An isoleucine in a loop of the target, flanked by a short strand on one side and a valine and an aspartate on the other, is the landmark of this site. The target is the anaerobic ribonucleoside-triphosphate reductase-activating protein from Bacillota, possibly a single domain of it.

Target sequence: MKVMNIIHDSIVDGEGLRTVVFLAGCPHMCEGCHNKQSWNINNGFDMTIDEVFEEIMTNPLTNVTYSGGEPLLHTAELIELSKKIKRNSEKDIWLYSGYTYEQILNNDKHSALLEYCDVLVDGPFEIKKRDLTLLYRGSSNQRIIKLS

Starting 65-residue minibinder: SKREKMRVLFAISAAFAHADEGYTRDEILNMVIDEFPDFPDDEIEGYLDYYLMLYEQQKDRRGLH

All structures and binding outcomes here are computed, and none has been measured. The binder faces the target with helix 1, helix 3 and its C-terminal tail. Each mutant is built on the current lead, initially the starting design.

## Mutant 1

The substitutions are Arg3→Glu, Leu54→Pro and Arg62→Lys. Arg3 forms a salt bridge with target Glu90, Leu54 rests on target Asp9 and Ile11, and Arg62 grazes target Val12. Placed in the current lead, they shift predicted binding very unfavorably. No reliable pose emerges. Charge reversal and a proline within helix 3 are both plausible causes.

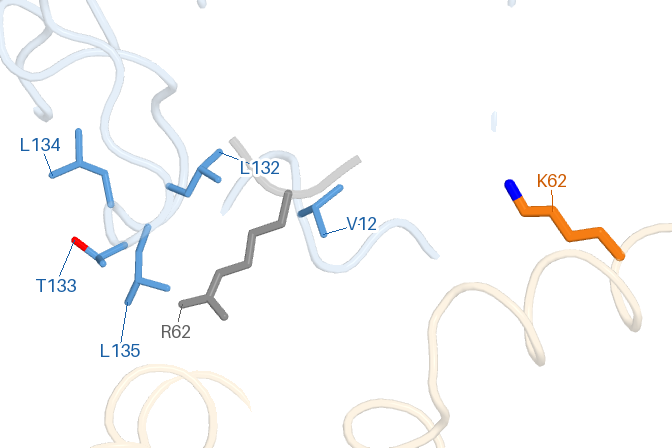
Arg62→Lys, overlaid on the earlier pose near target Val12 and Leu135, with the old side chain gray, the new one orange and target residues blue. The close-ups each come from a single predicted structure, whose polar contacts are dashed; a bond that most other predictions lack is treated as absent in the text.

## Mutant 2

Arg3→Asn and Arg62→Met accompany Arg61→Leu. Arg61, on helix 3, hydrogen-bonds to target Ser10 and pairs with target Asp13. Here's the takeaway: predicted binding deteriorates sharply. The binder cannot be placed with confidence, perhaps because neutral side chains cannot keep the salt bridges of Arg3 and Arg61.

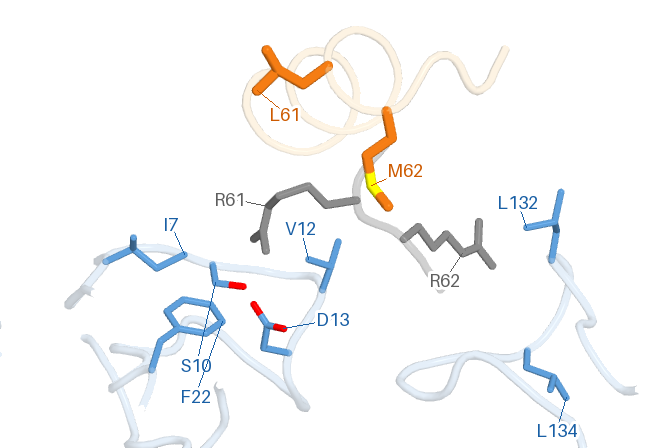
Arg61→Leu and Arg62→Met, overlaid on the earlier pose near target Ser10, Val12 and Asp13.

## Mutant 3

This mutant combines Glu4→Leu, Tyr55→Trp and His65→Asn. Glu4 has no steady contact, Tyr55 touches target Ile11, and His65 reaches target Val12, Asp13, Tyr96, Tyr136, Arg137 and Gln142. They leave the predicted hold about as it was, and are not kept. Leu4 finds no partner, Trp55 still covers Ile11, and Asn65 retains Asp13, Tyr96 and Gln142 while adding a hydrogen bond to target Ser67. Similar chemistry probably preserves enough of the fit.

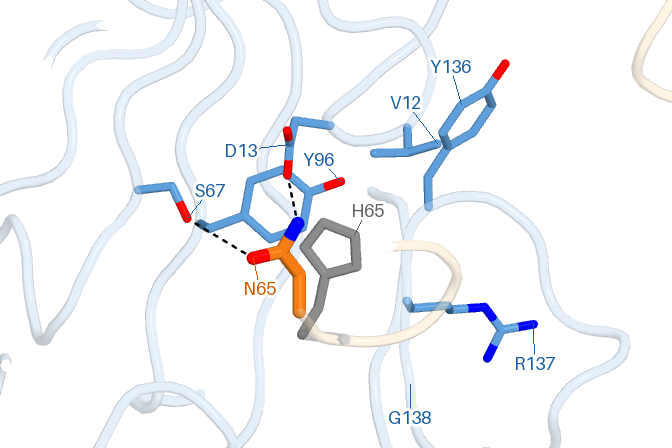
His65→Asn among target Asp13, Ser67, Tyr96 and Tyr136.

## Mutant 4

Leu9→Glu, Phe10→Met and Tyr55→Phe come together. On helix 1, Leu9 sits against target Leu17 and Leu61, and Phe10 against target Glu15. In the current lead, this set moves computed binding strongly the wrong way. The pose becomes uncertain. A carboxylate facing leucines is a likely liability, though it is not tested alone.

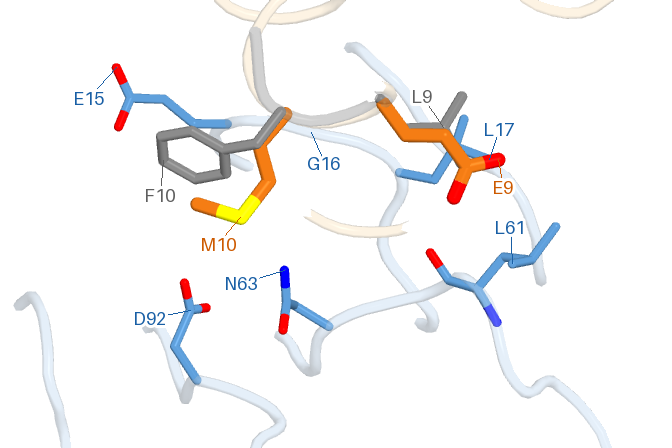
Leu9→Glu and Phe10→Met, overlaid on the earlier pose near target Glu15, Leu17 and Leu61.

## Mutant 5

Leu9→Phe and Tyr55→Leu change hydrophobic contacts, while Tyr50→Phe alters a helix 3 residue that hydrogen-bonds to target Asp9. The takeaway: modelled binding falls steeply. No dependable complex forms. Phe50 lacks the bonding hydroxyl, and Phe9 may crowd its neighbors.

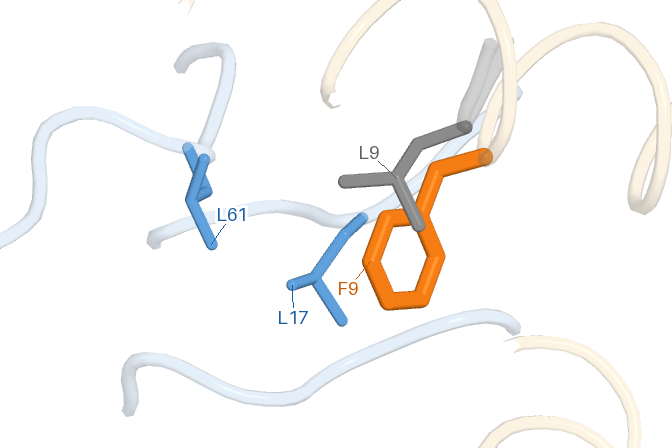
Leu9→Phe beside target Leu17 and Leu61.

## Mutant 6

Val32→Ile enlarges a helix 2 residue with no steady target contact. It leaves the predicted hold looser than the current lead's. Ile32 makes no steady contact either, so the contacts do not explain the loss.

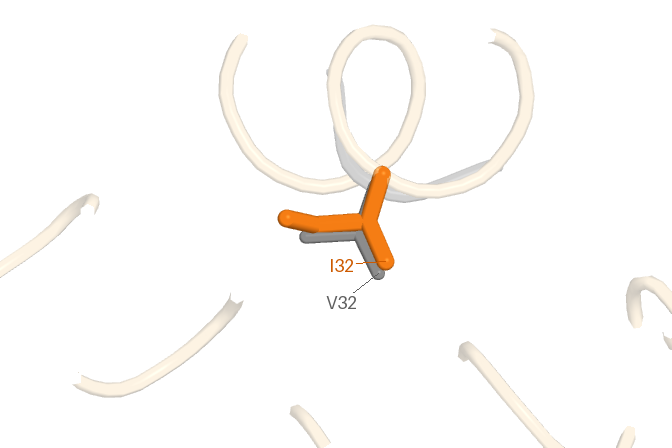
Val32→Ile, with no target residue close enough to draw.

## Mutant 7

Ser13→Glu, Tyr51→Phe and His65→Arg span helix 1, helix 3 and the tail. Ser13 hydrogen-bonds to target Tyr136 and the backbone of target Gly16, Tyr51 leans on target Ile11, and His65 lies against target Tyr96. Together they shift predicted binding far downward. The placement is unreliable, possibly because long, charged side chains fit poorly where compact ones sat.

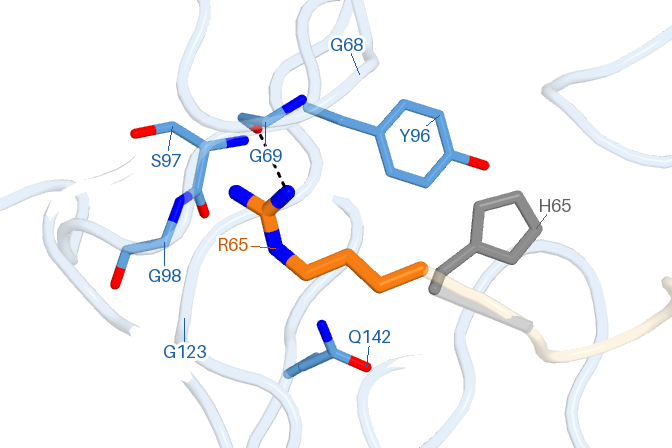
His65→Arg near target Gly68, Tyr96 and Gln142.

## Mutant 8

Leu9→Ala trims the side chain touching target Leu17 and Leu61. Here the takeaway is that computed binding deteriorates. No trustworthy pose remains, suggesting that this arrangement needs more hydrophobic contact than a methyl group supplies.

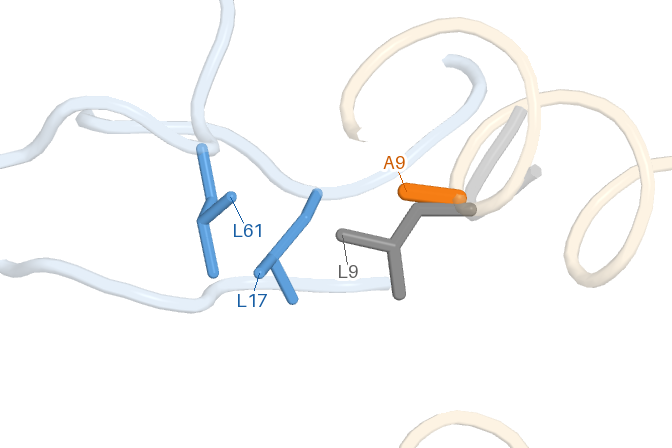
Leu9→Ala facing target Leu17 and Leu61.

## Mutant 9

The substitutions are Lys2→Tyr, Met6→Glu and Tyr51→Val. Lys2 touches target Pro60, Met6 lies on target Leu61 and Lys91, and Tyr51 meets target Ile11. They leave the predicted hold tighter, and this mutant becomes the current lead.

Tyr2 covers Pro60 and Leu61, Glu6 keeps Leu61 and hydrogen-bonds to target Asn63, and Val51 only brushes the target. Binder Phe10 gains target Gly16 and binder Ala17 gains target Leu135, while Lys5 loses its packing on target Leu61 and Ser13 its bond to target Tyr136. Helix 1 may be seated better, but no single substitution can take the credit.

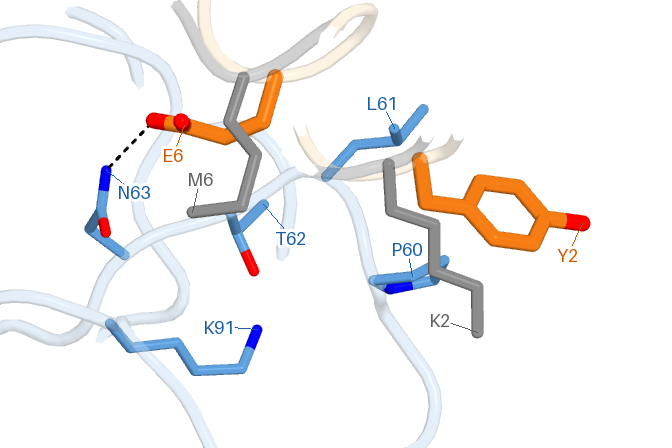
Lys2→Tyr and Met6→Glu near target Pro60, Leu61, Asn63 and Lys91.

## Mutant 10

Glu4→Leu returns with Leu9→Thr and Asp34→Asn. Of the old residues, only Leu9 has steady contacts, with target Leu17 and Leu61. Placed in the current lead, the trio shifts predicted binding favorably and is carried forward.

The pose moves. Leu4 and Lys5 now rest on target Leu61, Val8 on target Leu17, and Thr9 on target Gly16. Tyr2 and Arg3 lose packing contacts, Lys5 approaches the like charge of target Lys91, and Asn34 makes no steady contact. Neighbors appear to take over Leu9's role, which could explain why a smaller residue works here when alanine alone did not. Leu4 had no partner in mutant 3, so its role seems to depend on the pose.

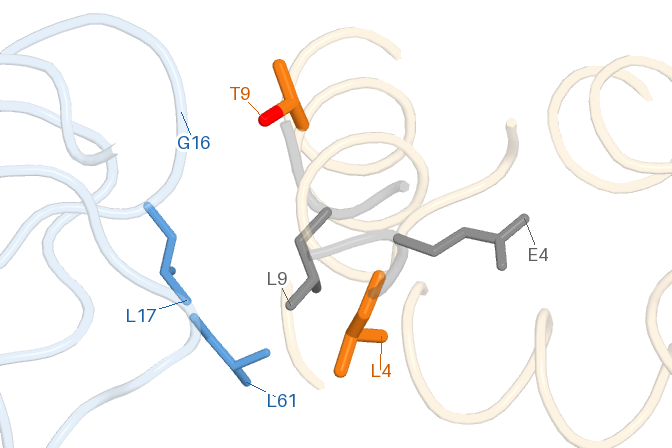
Glu4→Leu and Leu9→Thr near target Gly16, Leu17 and Leu61.

## Mutant 11

This mutant carries Phe16→Ile, Leu54→Val and Gly63→Pro. Phe16 contacts target Leu135, Leu54 covers target Asp9 and Ile11, and Gly63 skims target Arg137 and Gly138. The takeaway: expected binding drops heavily. The pose is unresolved. Smaller branched side chains may lose reach, and proline may restrict the tail.

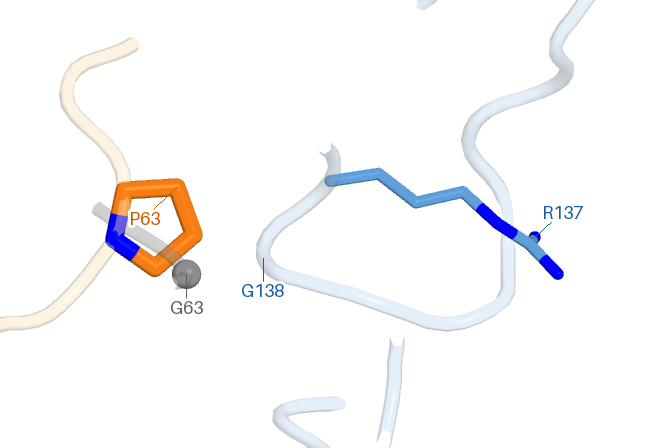
Gly63→Pro, overlaid on the earlier pose near target Arg137 and Gly138.

## Mutant 12

Phe16→Leu joins Gln58→Arg and Arg61→Glu. Phe16 touches target Leu135, Gln58 hydrogen-bonds to the backbone of target Asp9 and Ile11, and Arg61 pairs with target Asp13. They leave the modelled hold far looser. No convincing pose appears. Glu61 would probably repel Asp13, and arginine cannot copy glutamine's paired donor and acceptor.

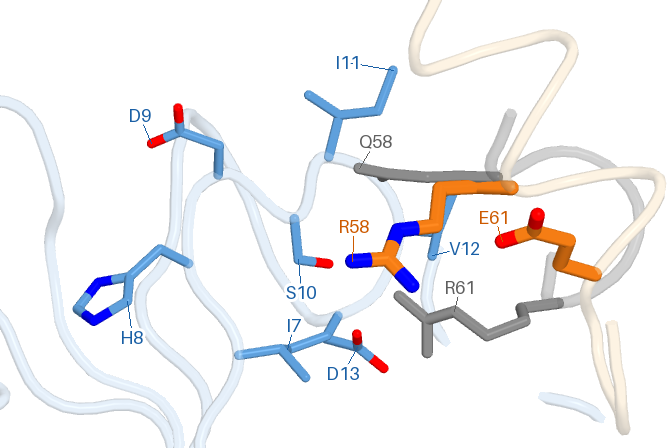
Gln58→Arg and Arg61→Glu, overlaid on the earlier pose along target Asp9 to Asp13.

## Mutant 13

Tyr50→Arg and Gln58→Glu replace hydrogen-bonding partners of target Asp9, and Arg62→Gln changes a residue that grazes target Val12. In the current lead, they shift predicted binding very unfavorably. Docking is again uncertain. Glu58 lacks the amide donor and brings negative charge to an acidic stretch, which may contribute.

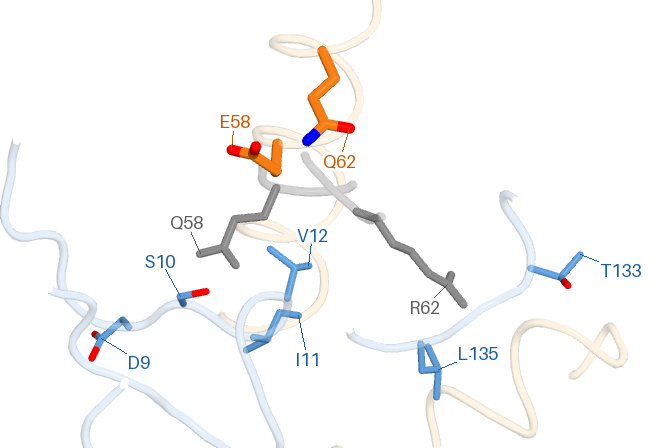
Gln58→Glu and Arg62→Gln, overlaid on the earlier pose near target Asp9, Ile11 and Val12.

## Mutant 14

Arg7→Leu changes a helix 1 residue without a steady target contact. Here's the takeaway: predicted binding improves, and this becomes the current lead. Leu7 has no steady contact either, so any benefit is presumably indirect, perhaps through the binder's own packing.

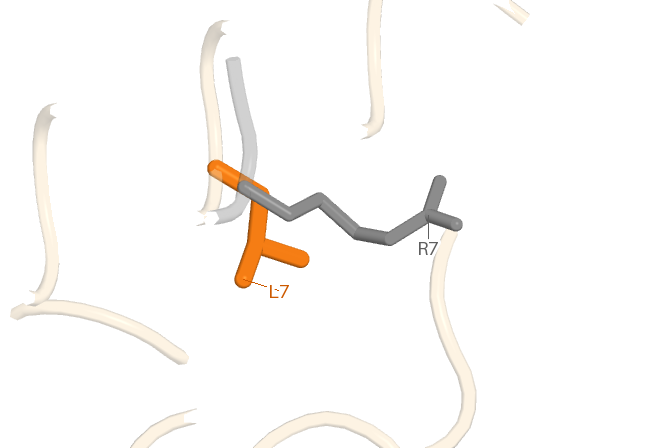
Arg7→Leu, with no target residue within drawing range.

## Mutant 15

Lys5→Gln alters a residue that now rests on target Leu61 and hydrogen-bonds to target Asn63. It leaves the computed hold essentially unchanged and is not kept. Gln5 bonds to the Leu61 backbone instead, apparently an even trade.

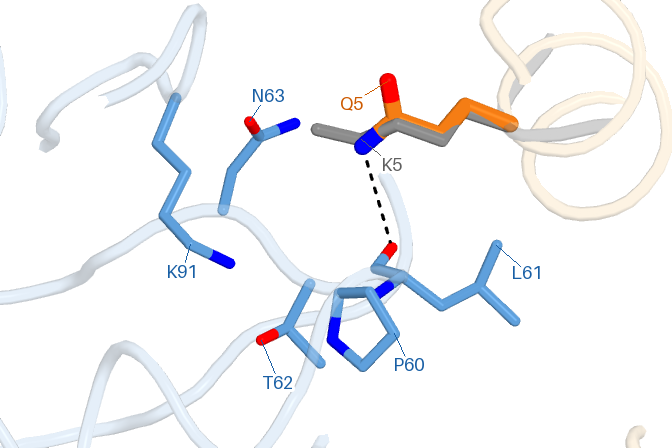
Lys5→Gln near target Leu61, Asn63 and Lys91.

## Mutant 16

Leu64→Arg changes the tail residue lying against target His34. Placed in the current lead, it leaves predicted binding about where it was and is not adopted. Arg64 also touches His34, suggesting that either side chain offers enough surface.

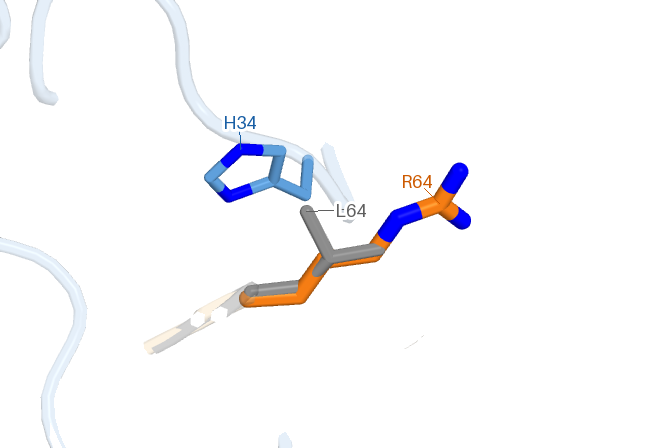
Leu64→Arg beside target His34.

## What the target wants

The best design is mutant 14, with a confidently modelled interface and far better predicted binding than the start. It carries Lys2→Tyr, Glu4→Leu, Met6→Glu, Arg7→Leu, Leu9→Thr, Asp34→Asn and Tyr51→Val.

Final sequence: SYRLKELVTFAISAAFAHADEGYTRDEILNMVINEFPDFPDDEIEGYLDYVLMLYEQQKDRRGLH

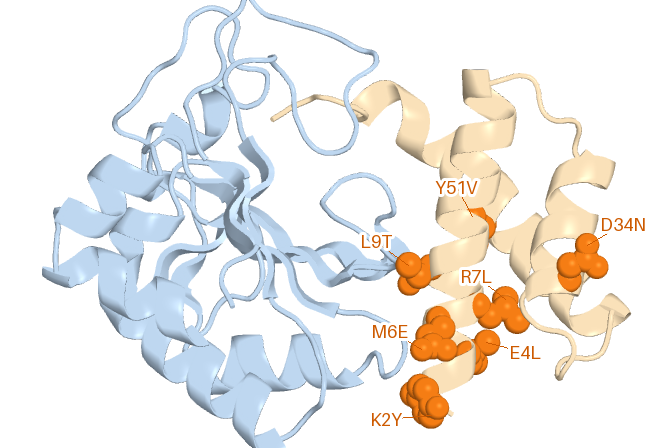
The final complex, with the target pale blue, the binder pale orange and side chains that differ from the start as orange spheres.

The predictions favor polar partners along the target's Asp9 to Asp13 stretch: a hydroxyl at binder position 50, an amide at 58 and a positive charge at 61. Binder Leu54 and an aromatic at 55 cover target Ile11. At the tail, histidine or asparagine at 65 reaches target Asp13 and Tyr96, while position 64 accepts leucine or arginine.

On helix 1, they favor hydrophobic cover for target Leu17, Leu61 and Leu135, supplied by binder Leu4, Val8, Ile12 and Phe16. Thr9 sits against target Gly16, and lysine or glutamine at 5 provides a hydrogen bond.

The predictions disfavor trimming position 9 to alanine on its own. They also argue against prolines in helix 3 or the tail, acids at 58 or 61, and long charged residues at 13 or 65, though that evidence comes only from combined substitutions.